# Nanobody design against a Carnobacteriaceae DUF771 domain-containing protein

Target sequence: MQTLDIQVQVPEDHVLIKRTELDELKNNDLTGKVWEMKDLSQATRRSADWLKEYILYPYRSDLEAFVKYPRGKGDRWKFGAKQMSRWLEDHLEEVM

Starting nanobody: EVQLVESGGGLVQAGGSLRLSCVASGITLGNGALAWYRQPPGNERDWVATIYNDKTSYADSVKGRFTVSRDNAKNTLYLQMNSLEPEDTATYYCWDARNRIWGQGTLVTVSS

This is the structural model for those sequences.
């Protein structure tokens, strides 16, 4: 098999990354994703009961903009994943 | 010593009003998240109201009847309770979420 050596310039506003690195960045993007209680528990390493008592209800006036609080039996918790993740970063000591 | 002390509870007839106070000592309440909870006799503690950065939120069962407020000059959290119903009978607790401190509670009994 013959090979051809060529040089290709990368524009200043572009970078070369591995396909696997691009896929990881896409997988970690929370934009538009919805979390349920299991996702929040996994992210914080806290039980659902702990999160309700110490975070979700005491901070409700802040969180209700992107958290759906259940109104009755059978209604499920939903969280805007990106907004919730950002809130957790800003309040890390409260969660830990 | 750091503590939260609730007061203003008592016996009141249905339709009446009470104002609860929660005075902090040893800490400053500031603009942190502060909440009222209540524990009805023989039941689990339930969330009632929250104030955080001057935004408020209420449990559906008390919305329109209860008002939470804060006076930072007096280091005091308030709960104004109007149109009280027998199901509002409970021990009421204040809670400072930032410092993770509960008050000792004040009993409210609403008679029919």
């Amino acid at each position: 098999m013959q090979t051809l050596d060529i040089q290709v310039q990368v524009p200043e506003d572009h970078v070369l990354i591995k396909r696997t690195e691009l896929d990881e960045l896409k997988n970690n993007d929370l934009t538009g994703k919805v979390w349920e209680m299991k996702d929040l528990s996994q992210a914080t390493r806290r039980s659902a009961d702990w999160l309700k008592e110490y975070i979700l209800y005491p901070y409700r006036s802040d969180l209700e903009a992107f958290v759906k609080y259940p109104r009755g039996k059978g209604d499920r918790w939903k969280f805007g994943a990106k907004q919730m993740s950002r809130w957790l970063e800003d309040h890390l000591e409260e969660v830990m | 010593e750091v503590q939260l002390v609730e007061s203003g509870g008592g016996l009141v007839q249905a339709g009446g009003s009470l104002r609860l106070s929660c005075v902090a000592s040893g800490i400053t309440l500031g603009n942190g998240a502060l909440a009222w909870y209540r524990q009805p006799p023989g039941n689990e503690r339930d969330w009632v109201a929250t104030i955080y950065n001057d935004k408020t939120s209420y449990a559906d069962s008390v919305k329109g009847r209860f008002t939470v407020s804060r006076d930072n000059a007096k280091n005091t959290l308030y709960l104004q309770m109007n149109s009280l119903e027998p199901e509002d009978t409970a021990t009421y607790y204040c809670w400072d979420a930032r410092n993770r401190i509960w008050g000792q509670g004040t009993l409210v009994t609403v008679s029919s």

The site spans helical target residues, including Trp50, Glu53, Tyr54, Arg60 to Asp62, Glu64, Glu93 and Glu94, and a loop of Tyr57, Pro58 and Tyr59. The starting nanobody, the first working design, meets it with all three CDRs and part of its framework. Both chains are numbered sequentially, without an antibody scheme, and all changes are in the nanobody.

All structures and shifts in binding described here are computed, and none has been checked by experiment.

## Step 1: Tyr52Arg

Tyr52Arg, in CDR2, gives a poorer predicted binder. The tyrosine lies against target Tyr59 and Asp62 and hydrogen-bonds to target His91. The variant cannot be placed reliably, but a flexible, charged chain may be a weak substitute for the ring in these surroundings.

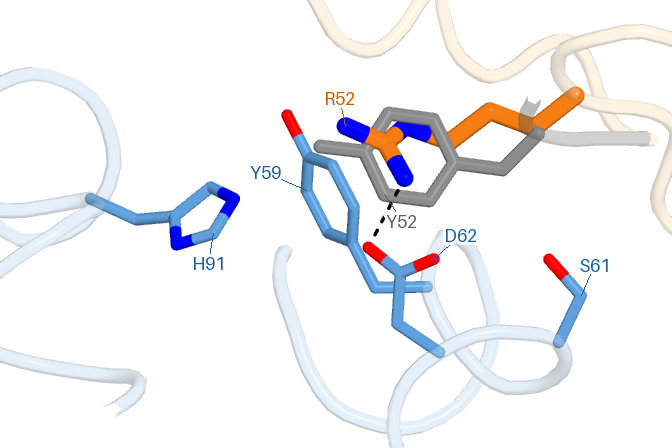
Tyr52Arg near target Tyr59, Asp62 and His91, with the old side chain gray, the new one orange and target residues blue. In every panel, a dashed line is a polar contact in that particular model; some don't hold up in repeat predictions, and the text doesn't count them.

## Step 2: Tyr52Val

With Tyr52Val, predicted binding is greatly reduced, and the binding mode becomes uncertain. Valine is hydrophobic but probably too short to cover target Tyr59 and Asp62.

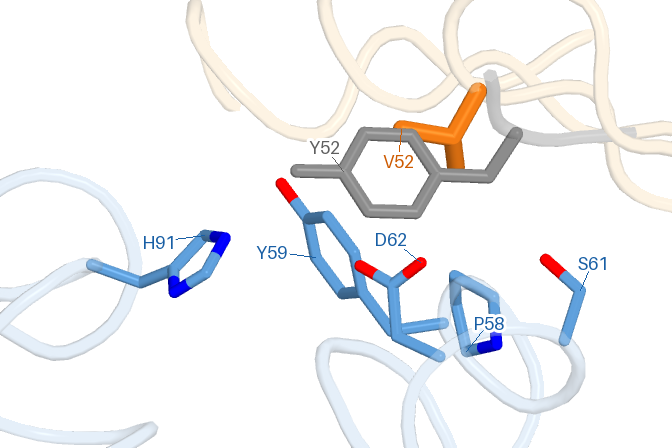
Tyr52Val beside target Tyr59, Asp62 and His91.

## Step 3: Tyr52Thr and Lys55Leu

Tyr52Thr with Lys55Leu is predicted to be harmful, leaving no dependable model of the complex. Threonine is short, like valine. Lys55, also in CDR2, hydrogen-bonds to target Ser61 through its backbone, and leucine removes a positive charge near target Asp62. Either change could be responsible.

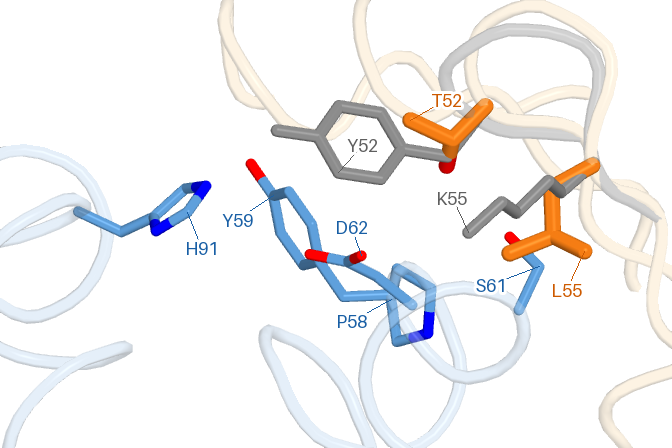
Tyr52Thr and Lys55Leu overlaid on the working design's pose, near target Tyr59, Ser61 and Asp62.

## Step 4: Arg98Ala

Arg98Ala, in CDR3, reduces predicted binding, and the nanobody's placement is unclear. The arginine only grazes target Tyr59, which hardly explains the loss. Its positive charge may matter at this acid-rich site.

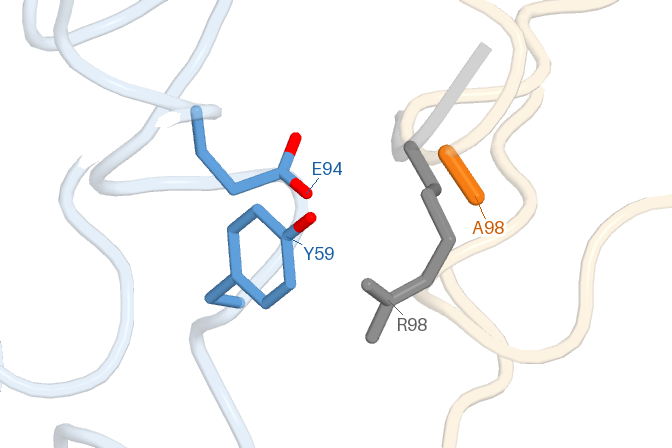
Arg98Ala with target Tyr59 and Glu94.

## Step 5: Ala33Gly and Asn99His

Ala33Gly plus Asn99His makes a much better predicted binder, which becomes the working design. In CDR1, Ala33 rests on target Pro58 and Tyr59, whereas Gly33 forms a backbone hydrogen bond to Tyr59. Residue 99, in CDR3, has no lasting target contact before or after.

Nanobody Trp95 also gains a hydrogen bond to the backbone of target Glu53, and nanobody Arg98 a salt bridge to target Glu93. Losing the methyl may let the loop approach more closely, though neither change is tested alone.

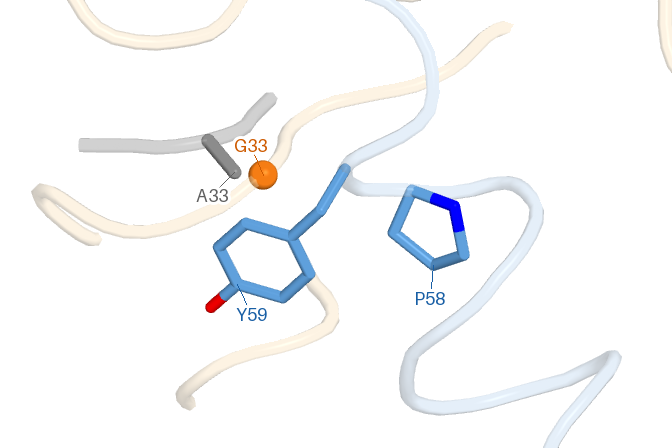
Ala33Gly against target Pro58 and Tyr59.

## Step 6: Tyr52Arg and Ser57Thr

Predicted binding is sharply reduced by Tyr52Arg with Ser57Thr, and no trustworthy pose emerges. Besides removing the ring at 52, this alters a CDR2 serine that touches target Arg60 and Ser61 and hydrogen-bonds to target Glu64.

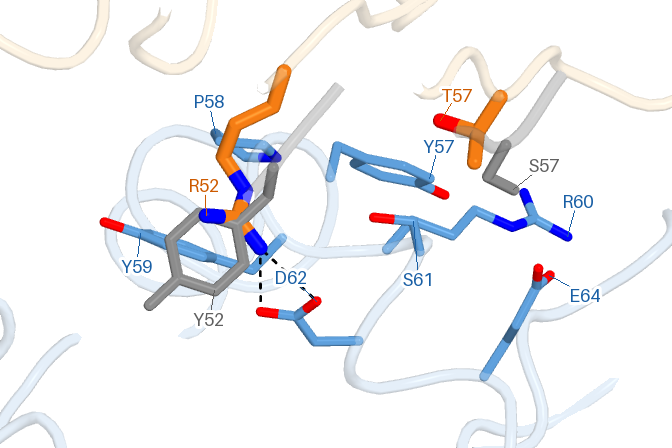
Tyr52Arg and Ser57Thr along target Tyr57 to Asp62 and Glu64.

## Step 7: Asn31Asp, Tyr52Arg and Ser57Thr

Asn31Asp, Tyr52Arg and Ser57Thr together give a far poorer predicted binder, again of uncertain placement. Asn31, in CDR1, has no persistent target contact, and an acid there does not rescue the CDR2 pair.

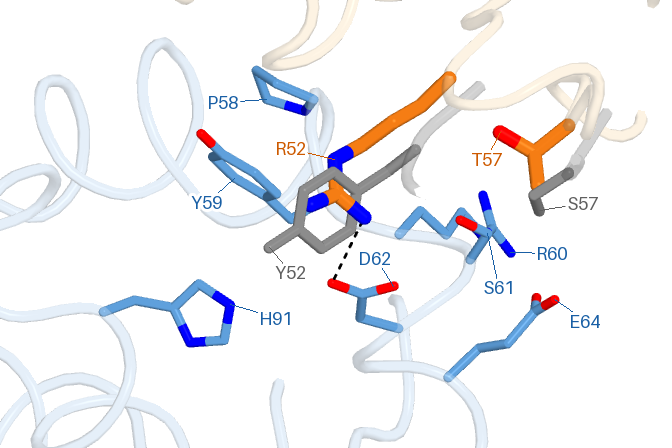
Tyr52Arg and Ser57Thr near target Tyr59, Arg60, Asp62 and Glu64.

## Step 8: Tyr52Arg

Tyr52Arg alone is predicted to be very harmful to the current working design. The new contacts cannot be read reliably, but this framework and loop combination still seems to depend on the tyrosine's fit against target Tyr59 and Asp62.

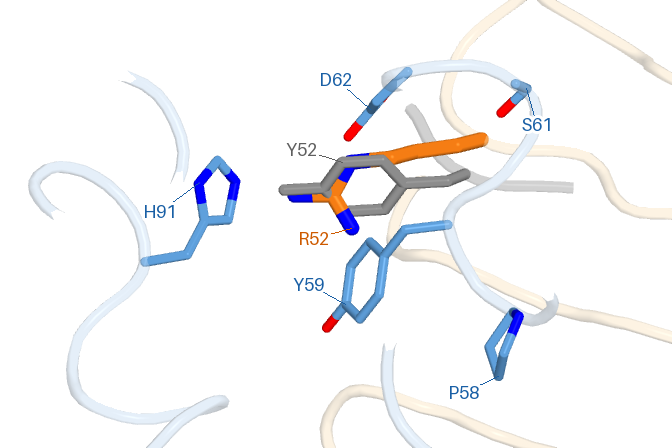
Tyr52Arg with target Tyr59, Asp62 and His91.

## Step 9: Ser57Thr

Ser57Thr alone greatly reduces predicted binding and leaves the pose in doubt. Threonine keeps the hydroxyl that could reach target Glu64 and adds only a methyl, so the contacts do not explain the drop.

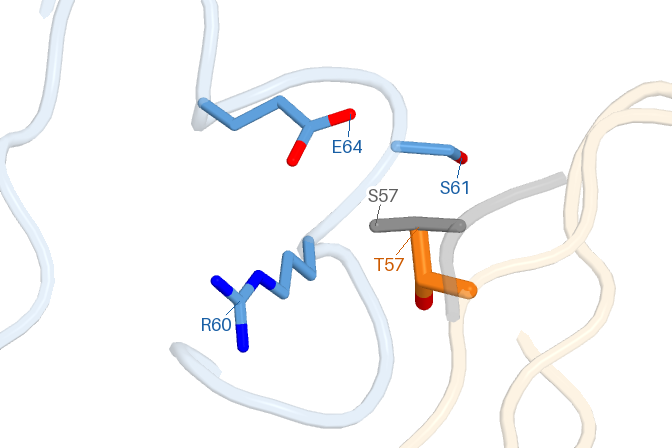
Ser57Thr beside target Arg60, Ser61 and Glu64.

## Step 10: Thr50Met, Thr56His and Trp95Tyr

Combining Thr50Met, Thr56His and Trp95Tyr yields a much poorer predicted binder with no settled pose. In CDR2, Thr50 hydrogen-bonds to the backbone of target Tyr57 and contacts Pro58, while Thr56 merely brushes target Ser61 and Glu64. In CDR3, Trp95 covers target Glu53, Tyr54 and Pro58. Methionine lacks Thr50's hydroxyl, a plausible cause, but the effects cannot be separated.

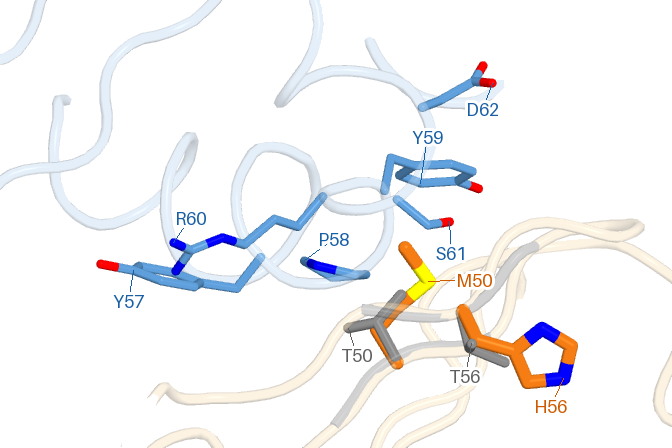
Thr50Met and Thr56His overlaid on the working design's pose, along target Tyr57 to Asp62.

## Step 11: Tyr52Phe, Ser57Ala and Tyr58Gly

Predicted binding is improved by Tyr52Phe, Ser57Ala and Tyr58Gly, and all three enter the working design. Phe52 stays against target Tyr59 and Asp62, and Ala57 against target Arg60 and Ser61. The hydrogen bonds to target His91 and Glu64 disappear, so both seem dispensable. CDR2 residue 58 has no stable target contact in either form. The contacts do not reveal the source of the gain.

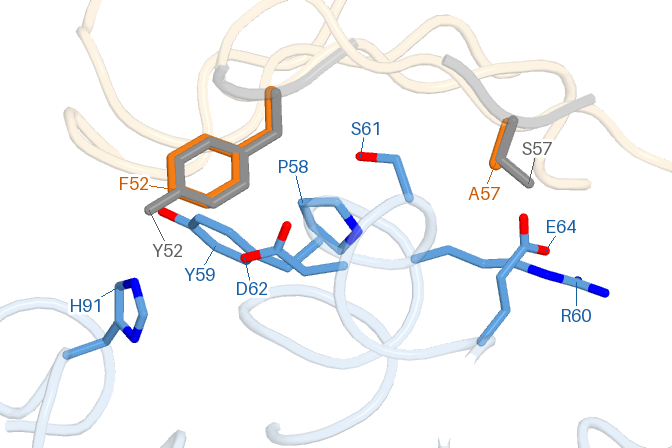
Tyr52Phe and Ser57Ala near target Tyr59, Arg60, Glu64 and His91.

## Step 12: Gly32Leu and Phe52Glu

Gly32Leu with Phe52Glu is predicted to be strongly harmful, and the complex cannot be modelled with confidence. Glutamate may be repelled by target Asp62, while leucine may crowd target Tyr59, which Gly32 in CDR1 just skims.

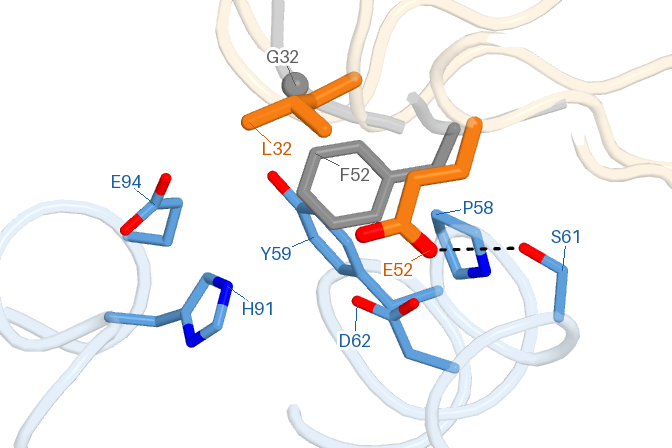
Gly32Leu and Phe52Glu around target Tyr59, Asp62 and Glu94.

## Step 13: Thr50Ile

Thr50Ile gives a far poorer predicted binder whose position is unresolved. Isoleucine is branched like threonine, but is larger and cannot hydrogen-bond to the backbone of target Tyr57. Together with step 10, this suggests a need for a small polar side chain.

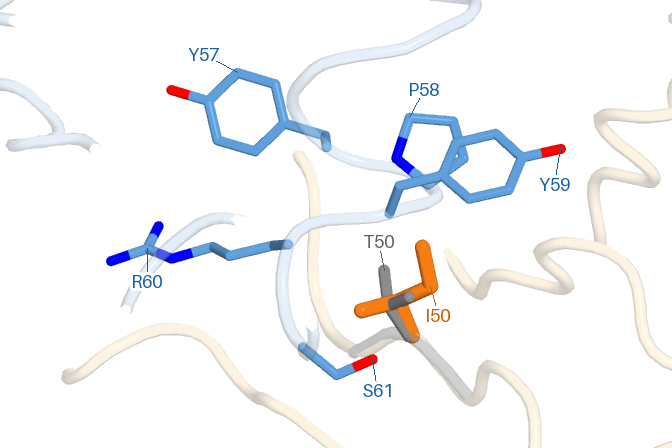
Thr50Ile overlaid on the working design's pose, beside target Tyr57 and Pro58.

## Step 14: Ala57Thr

Ala57Thr leaves predicted binding essentially unchanged and is not kept. Threonine retains contact with target Arg60 and Ser61 and restores the hydrogen bond to Glu64, without evident benefit. The contrast with step 9 suggests that tolerance here depends on neighboring nanobody residues.

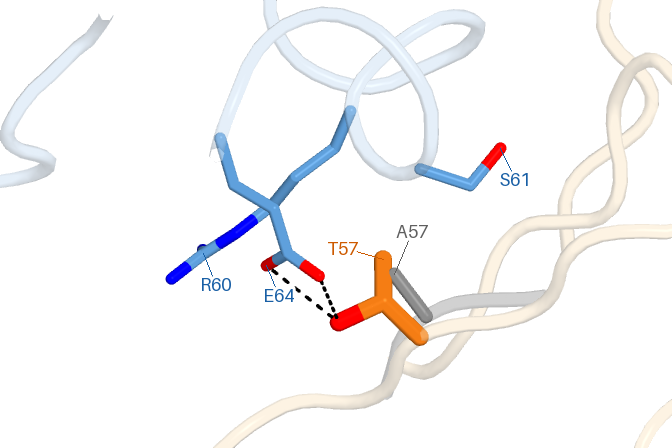
Ala57Thr with target Arg60, Ser61 and Glu64.

## Step 15: Trp95Val

Trp95Val is predicted to be helpful and joins the working design. Valine gives up the tryptophan's packing and its hydrogen bond to target Glu53, keeping only a light touch on target Tyr54.

Other nanobody residues take over: Ala35 meets target Pro58, Tyr37 hydrogen-bonds to the backbone of target Glu53, and Arg45 forms a salt bridge with that glutamate. Nanobody Asp60 loses its salt bridge to target Arg71, and nanobody Trp102 its hydrogen bond to Glu53. Removing the bulky ring may let the framework seat better.

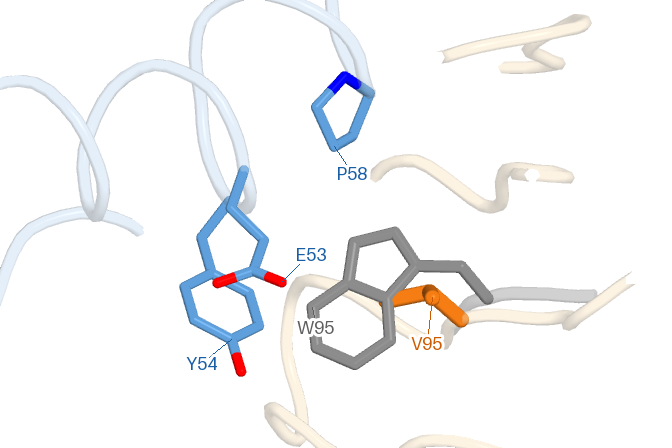
Trp95Val facing target Glu53, Tyr54 and Pro58.

## Step 16: Asn53Gly and Ala57Thr

Asn53Gly with Ala57Thr is predicted to be harmless but brings no clear gain, so neither is kept. CDR2 residue 53 makes no sustained target contact either way. Thr57 touches target Ser61 but not Arg60, and nanobody Ala35 leaves target Pro58, apparently at little net cost.

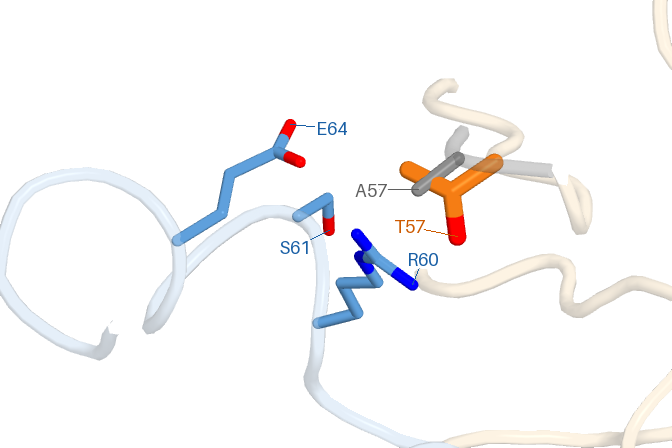
Ala57Thr near target Arg60, Ser61 and Glu64.

## Step 17: Asn31Asp and Phe52Arg

With Asn31Asp and Phe52Arg, predicted binding is about unchanged, and the working design stands. Asp31 has no regular target contact. Arg52 lies against target Tyr59 and forms a salt bridge with Asp62, perhaps offsetting the lost contacts of nanobody Ala57 with target Ser61 and nanobody Arg98 with target Glu93. Arginine's effect at 52 therefore seems to depend on the rest of the design.

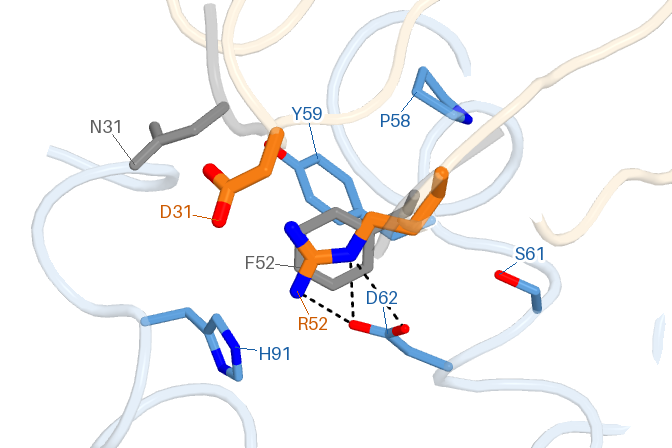
Asn31Asp and Phe52Arg near target Tyr59, Asp62 and His91.

## The resulting design

The best design, from step 15, carries Ala33Gly, Tyr52Phe, Ser57Ala, Tyr58Gly, Trp95Val and Asn99His. It is a much better predicted binder than the start, with a confidently modelled interface.

Final nanobody: EVQLVESGGGLVQAGGSLRLSCVASGITLGNGGLAWYRQPPGNERDWVATIFNDKTAGADSVKGRFTVSRDNAKNTLYLQMNSLEPEDTATYYCVDARHRIWGQGTLVTVSS

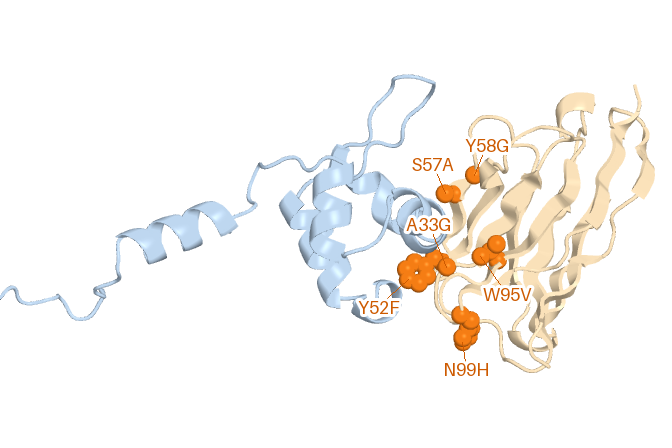
The final complex, with the target pale blue, the nanobody pale orange and side chains that differ from the start as orange spheres.

## What the target wants

The predictions favor a close fit around the target's Tyr57 to Tyr59 loop. On the nanobody, Thr50 bonds to the loop's backbone, Gly33 bonds to Tyr59, Ala35 meets Pro58, and Trp47 lies against Tyr57 and Arg60. Position 52 is best served by an aromatic ring, with arginine tolerated only in the latest background. Alanine suffices at 57, and valine is preferred to tryptophan at 95.

Around this center, the models pair positive nanobody residues with target acids: Arg45 with Glu53, Lys55 with Asp62, and Arg98 with Glu93 and Glu94. Nanobody Tyr37 and Trp102 hold the target's Glu53 and Tyr54, while nanobody Arg100 covers target Trp50 and Tyr54 despite the like charge of target Arg46 nearby.

The predictions argue against larger hydrophobic residues at 50, short side chains at 52 and removing Arg98. An acid at 52 and bulk at 32 are also suspect, though they are only tested together.